# Reading an antibody interface with MK0273, one mutant at a time

Our target was MK0273, a UPF0235 protein from Methanopyrus kandleri. The site spanned several strands and their neighbouring loops, where a cluster of arginines lay beside a small hydrophobic patch.

Here is the target sequence: MESPVKEHREGTLIRVRVNPDADTTDLKGVDEWRGVLEVDVAAPPVKGKANRELLEFLGRKLNTTCELVSGEKSREKLVLARDVSVDEVKERLGLR

We began with this antibody Fv: VH: EVTLKESGPALVKPTQTLTLTCTFSGFSLSTPHMTVGWIRQPPGKALEWLANIWSDDQKDYNPSLKNRLTISKDTSKNQVVLTMTNMDPVDTATYYCARDYSPSEIVWGQGTMVTVSS VL: DIQMTQSPSSLSASVGDRVTITCLASEDIYGELAWYQQKPGKAPKLLIYAADNLASGVPSRFSGSGSGTDYTLTISSLQPEDFATYYCQQRLSIPLTFGGGTKVEIK

All the structures and binding effects you will meet were computed, and none was measured at the bench. Numbering runs sequentially along each chain.

At the outset, the heavy chain faced target Arg17, Trp33, Arg34 and Arg75, while the light chain covered target Leu13, Arg15, Val69 and Leu78. A script chose the replacements, and each mutant was compared with the best design so far, which I will call the template.

## 1. Heavy p.Ser102Val/light p.Tyr49Ser

Heavy Ser102, in CDR-H3, rested on target Trp33, while light Tyr49, in the framework, grazed target Glu2. Predicted binding was essentially unchanged, so the template stayed. The valine reached both target residues and the new serine held neither, so a small gain may have offset a small loss.

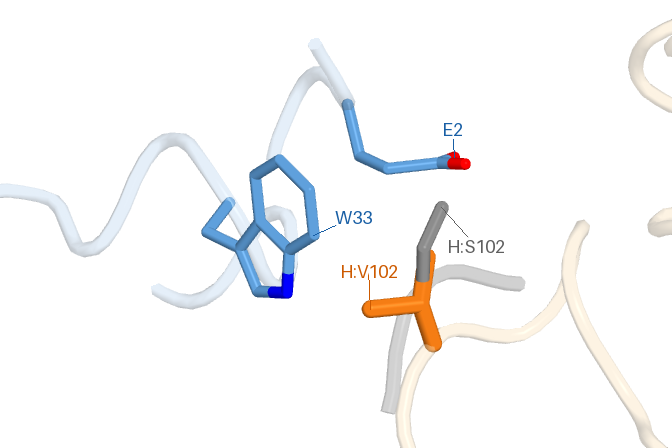
Heavy p.Ser102Val beside target Glu2 and Trp33, with the old side chain gray, the new orange and target residues blue. These views use one predicted model apiece and draw its polar contacts as dashes; the text goes by what most predictions agree on, which may be fewer bonds.

## 2. Heavy p.Gln58Tyr/light p.Tyr30Pro

Heavy Gln58, in CDR-H2, only brushed target Arg17, Ser74 and Arg75. Light Tyr30, in CDR-L1, lay against target His8, Leu13 and Val69. This mutant ranked far worse and could not be placed reliably. Proline may have removed hydrophobic contact or bent the loop, though neither replacement was tested alone.

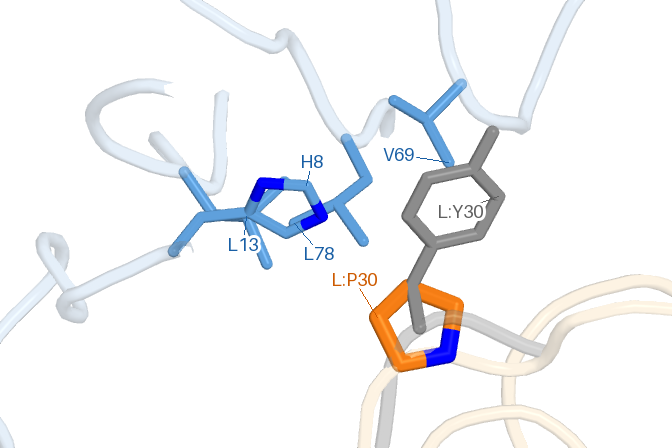
Light p.Tyr30Pro with target His8, Leu13, Val69 and Leu78.

## 3. Heavy p.His33Leu/light p.Glu32Gln

Heavy His33, in CDR-H1, hydrogen-bonded to target Arg17 and Glu38, and light Glu32, in CDR-L1, formed a salt bridge with target Arg15. Predicted affinity fell sharply, leaving no trustworthy pose. Leucine cannot make those hydrogen bonds, which is one possible explanation.

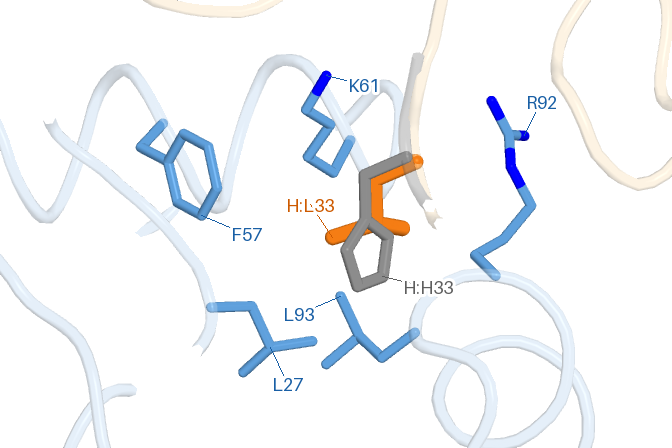
Heavy p.His33Leu near target Leu27, Phe57 and Leu93, with the old binder overlaid on the new pose.

## 4. Light p.Glu32Tyr/p.Asn53Lys

Light Glu32 still paired with target Arg15, while light Asn53, in CDR-L2, hardly reached target Lys6. The predicted effect was positive, and this mutant became the template.

The tyrosine lay against target Arg15 and Leu78, and the lysine formed a salt bridge with target Glu2. An aromatic ring can suit both arginine's flat charged group and a hydrophobic neighbour, but either replacement could have supplied the gain.

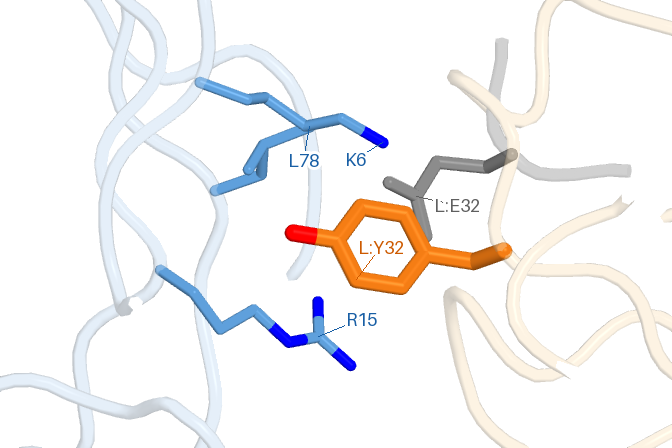
Light p.Glu32Tyr with target Lys6, Arg15 and Leu78.

## 5. Heavy p.Trp54Asn

Heavy Trp54, in CDR-H2, nestled among target Arg17, Arg34, Arg75 and Glu76. Its replacement was predicted to be strongly deleterious, and the pose became uncertain. Asparagine probably offered too little surface to those long side chains.

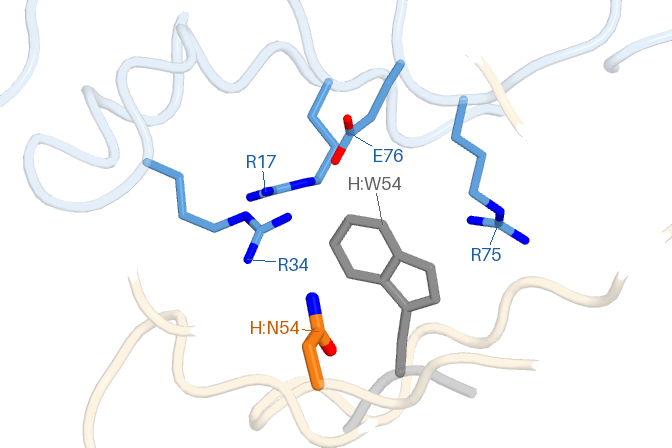
Heavy p.Trp54Asn amid target Arg17, Arg34, Arg75 and Glu76.

## 6. Light p.Leu92Gln

In CDR-L3, light Leu92 touched target Ser70 and Leu78 and shared a backbone hydrogen bond with target Arg15. Predicted binding was greatly reduced, with no dependable arrangement of the complex. A polar amide presumably suited the hydrophobic patch poorly.

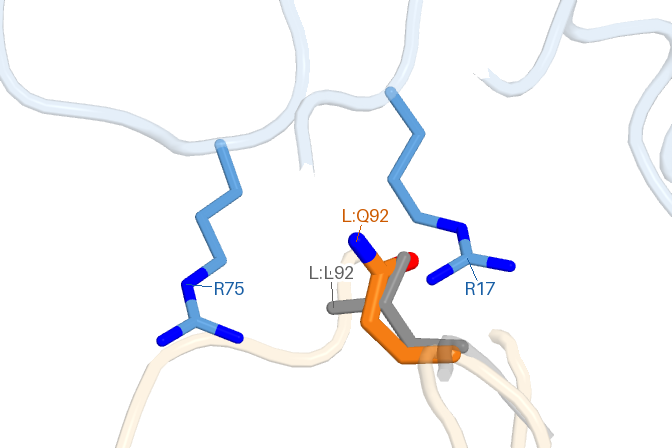
Light p.Leu92Gln near target Arg17 and Arg75, with the old binder superimposed on the new pose.

## 7. Heavy p.Asp100Val/light p.Tyr30Trp

Heavy Asp100, in CDR-H3, shared a backbone hydrogen bond with target Arg34. Light Tyr30 shared one with target Lys6 and covered the hydrophobic patch. The pair ranked much worse, and its placement was unresolved. Tryptophan may have been too bulky, or valine may have disturbed its loop.

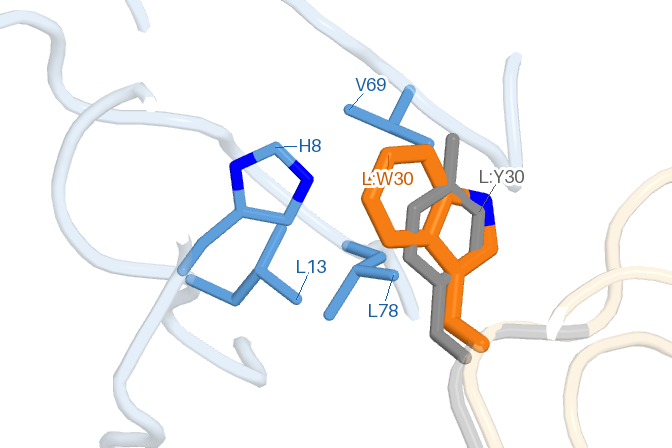
Light p.Tyr30Trp with target His8, Leu13, Val69 and Leu78.

## 8. Heavy p.Trp54Phe

Recall that heavy Trp54 lay among the target's arginines. This replacement was predicted to be neutral and was not kept. The smaller ring retained only target Glu76, while heavy Asp100 gained a salt bridge to target Arg34. Such adjustments elsewhere may have compensated.

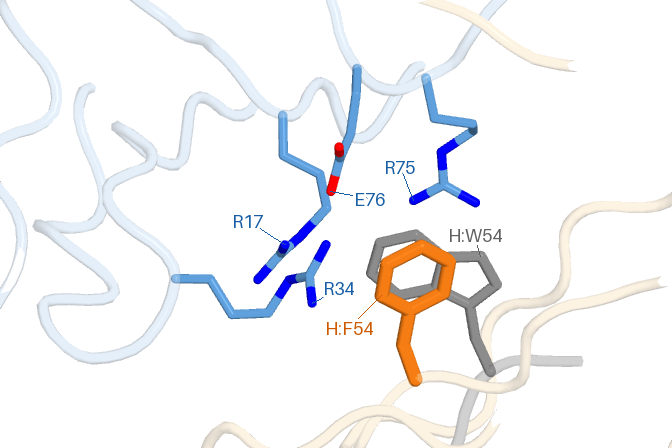
Heavy p.Trp54Phe amid target Arg17, Arg34, Arg75 and Glu76.

## 9. Heavy p.Pro103Val

Heavy Pro103, in CDR-H3, sat against target Glu2 and Arg34. Predicted affinity rose substantially, giving us a new template.

Valine kept both contacts and added a hydrogen bond between its backbone and that of target Trp33. Notice that proline has no backbone amide hydrogen to donate. Supplying one, with a similarly compact side chain, probably explained the gain.

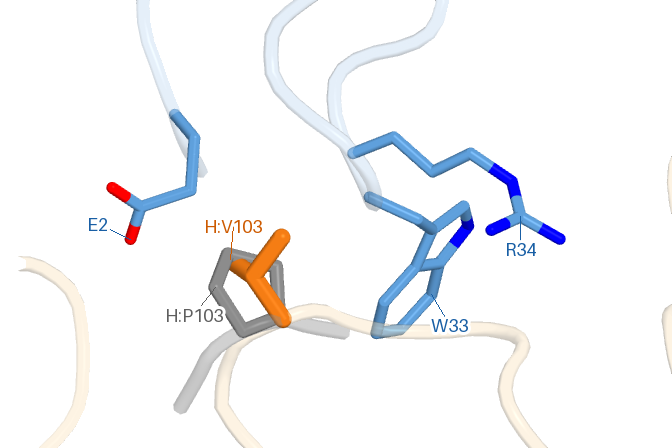
Heavy p.Pro103Val with target Glu2, Trp33 and Arg34.

## 10. Heavy p.His33Lys

Heavy His33 now hydrogen-bonded to target Arg17 and Glu38, with a backbone bond to target Arg34. The mutant ranked about level, and histidine stayed. Lysine kept the backbone bond and touched target Asp31 and Glu38, whose negative charges may have made up for the lost bonds.

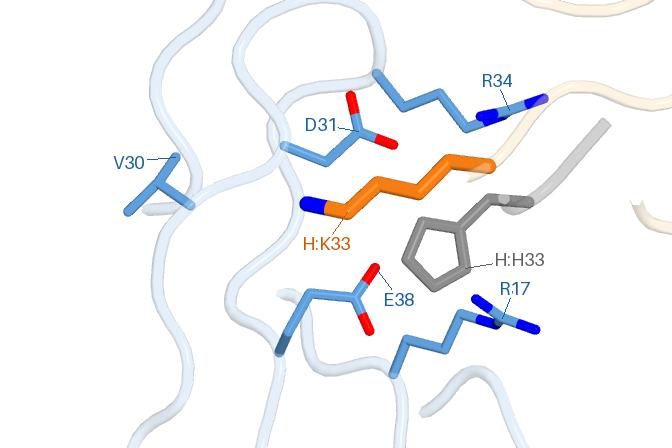
Heavy p.His33Lys with target Arg17, Asp31, Arg34 and Glu38.

## 11. Heavy p.Asp100Tyr

Heavy Asp100 held target Arg34 through a backbone hydrogen bond. Here the predicted effect was strongly negative. Tyrosine scarcely met that arginine, and heavy His33 lost its bonds to target Arg17 and Arg34, suggesting that the disturbance spread between loops.

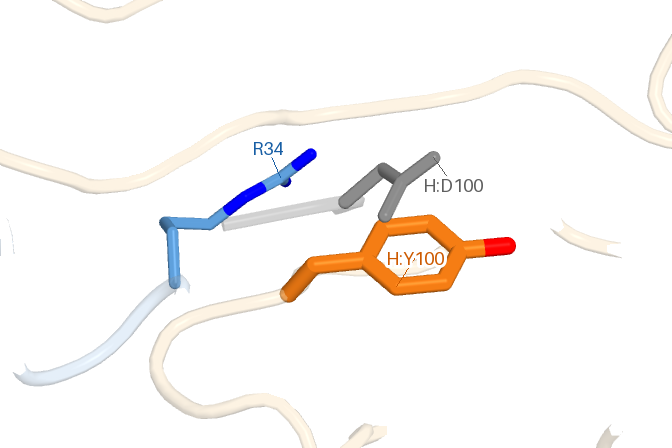
Heavy p.Asp100Tyr beside target Arg34.

## 12. Heavy p.Asp100Ser/p.Val103Trp

Both original residues contacted target Arg34, and heavy Val103 also engaged target Glu2 and Trp33. Predicted affinity fell steeply, and no convincing pose emerged. Tryptophan may have crowded the backbone pairing, although we cannot rule out the serine.

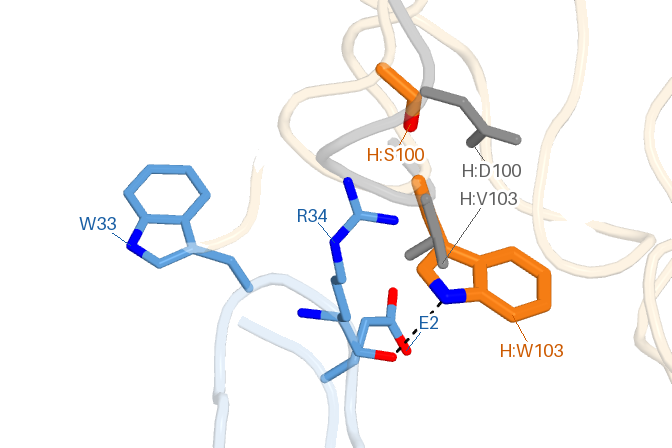
Heavy p.Asp100Ser/p.Val103Trp with target Glu2, Trp33 and Arg34.

## 13. Heavy p.His33Asn

Heavy His33, as before, linked target Arg17, Arg34 and Glu38. This mutant ranked worse. Yet asparagine preserved those hydrogen bonds and added one to target Asp31, so the contacts did not explain the result.

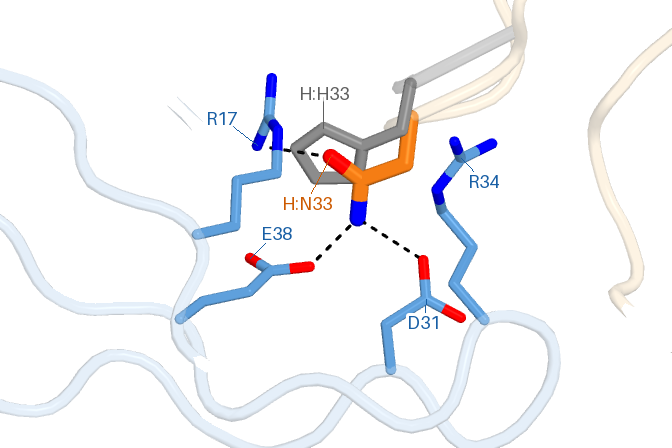
Heavy p.His33Asn with target Arg17, Asp31, Arg34 and Glu38.

## 14. Light p.Tyr30Gln

Light Tyr30 covered target Leu13, Val69 and Leu78. With glutamine, predicted binding was severely reduced and the pose was doubtful. Because this replacement came alone, it offered more direct evidence that the ring's fit on the patch mattered.

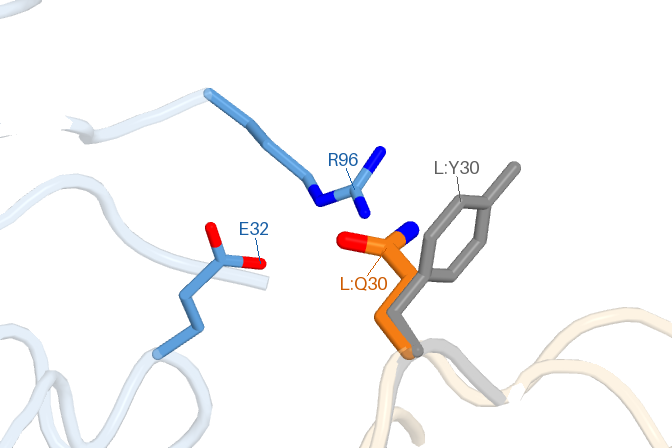
Light p.Tyr30Gln near target Glu32 and Arg96, with the old binder laid over the new pose.

## 15. Heavy p.His33Tyr/light p.Tyr49Lys

Heavy His33 bridged target Arg17 and Glu38, and light Tyr49 by now hydrogen-bonded to target Glu2. The combination was predicted to be highly deleterious, with no credible placement. Tyrosine may have been too large for histidine's polar niche, but the two effects were not separated.

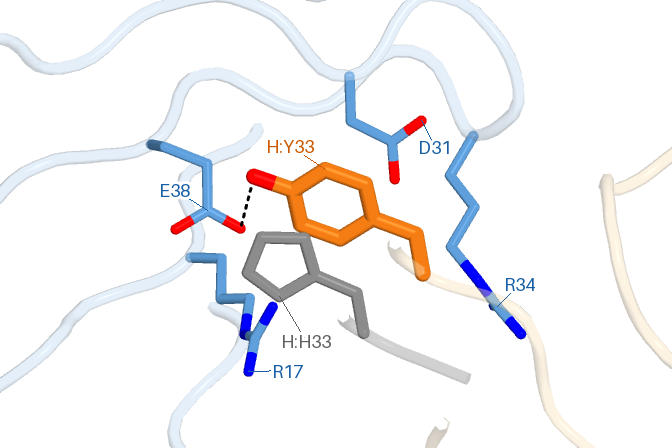
Heavy p.His33Tyr with target Arg17, Asp31, Arg34 and Glu38.

## 16. Heavy p.Trp54Phe

This replacement returned on the template carrying heavy Val103, where heavy Trp54 still met target Arg17, Arg34, Arg75 and Glu76. Predicted affinity fell. Phenylalanine touched only target Arg17, and heavy His33 lost its bonds to target Arg17 and Arg34. Tolerance of the smaller ring apparently depended on its surroundings.

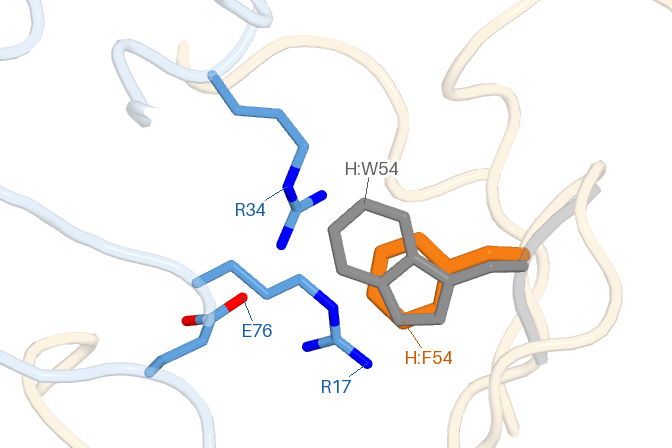
Heavy p.Trp54Phe near target Arg17, Arg34 and Glu76, with the old binder overlaid on the new pose.

## 17. Heavy p.Gln58Tyr/p.Asp100Phe

Heavy Gln58 now hydrogen-bonded to target Arg75, and heavy Asp100 had its backbone bond to target Arg34. Predicted binding was improved, and both replacements were kept.

Tyrosine rested on target Arg75, phenylalanine lay against target Arg34 with the backbone bond intact, and light Ile94 gained contact with target Ser74. Either ring may have helped by covering an arginine. Why did phenylalanine fare so differently from tyrosine at heavy 100? The missing hydroxyl or the accompanying replacement could have been responsible.

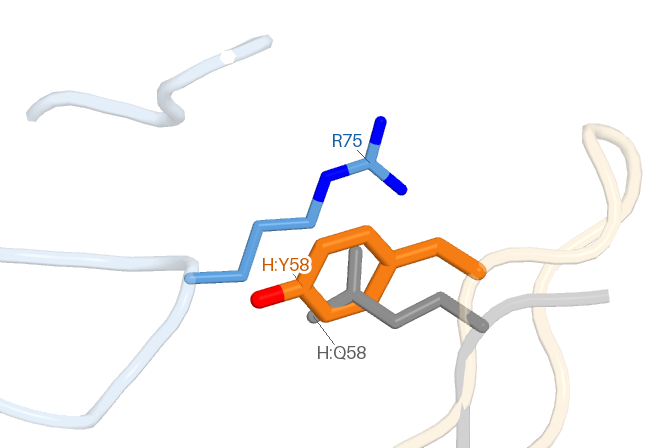
Heavy p.Gln58Tyr beside target Arg75.

## What the predictions favor

Mutant 17 was the best overall, ranking far better than the start, with a confidently predicted interface. It carried heavy p.Gln58Tyr/p.Asp100Phe/p.Pro103Val and light p.Glu32Tyr/p.Asn53Lys.

Here is its sequence: VH: EVTLKESGPALVKPTQTLTLTCTFSGFSLSTPHMTVGWIRQPPGKALEWLANIWSDDYKDYNPSLKNRLTISKDTSKNQVVLTMTNMDPVDTATYYCARFYSVSEIVWGQGTMVTVSS VL: DIQMTQSPSSLSASVGDRVTITCLASEDIYGYLAWYQQKPGKAPKLLIYAADKLASGVPSRFSGSGSGTDYTLTISSLQPEDFATYYCQQRLSIPLTFGGGTKVEIK

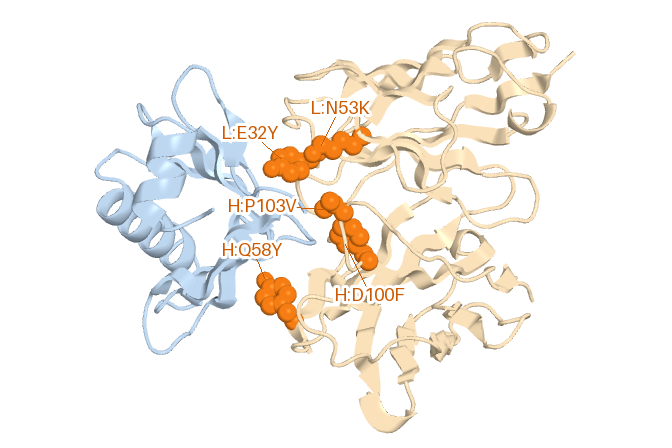
The final complex, with the target pale blue, the binder pale orange and side chains differing from the start as orange spheres.

So what does this target want? Against its arginines, the predictions favored aromatic rings: heavy Trp54, Tyr58 and Phe100, and light Tyr32, though the last three helped only as members of pairs. Over its hydrophobic patch, they favored light Tyr30 and Leu92. At heavy 103, they preferred a compact residue whose backbone could bond to target Trp33, and at heavy 33, histidine or lysine. Salt bridges from heavy Asp56 to target Arg75 and from light Lys53 to target Glu2 rounded out the modelled interface.

The predictions argued against amide side chains at heavy 33 and 54 or light 30 and 92, a smaller ring at heavy 54, and tyrosine alone at heavy 100. More tentatively, since the evidence came from paired replacements, they discouraged larger rings at heavy 33, heavy 103 and light 30.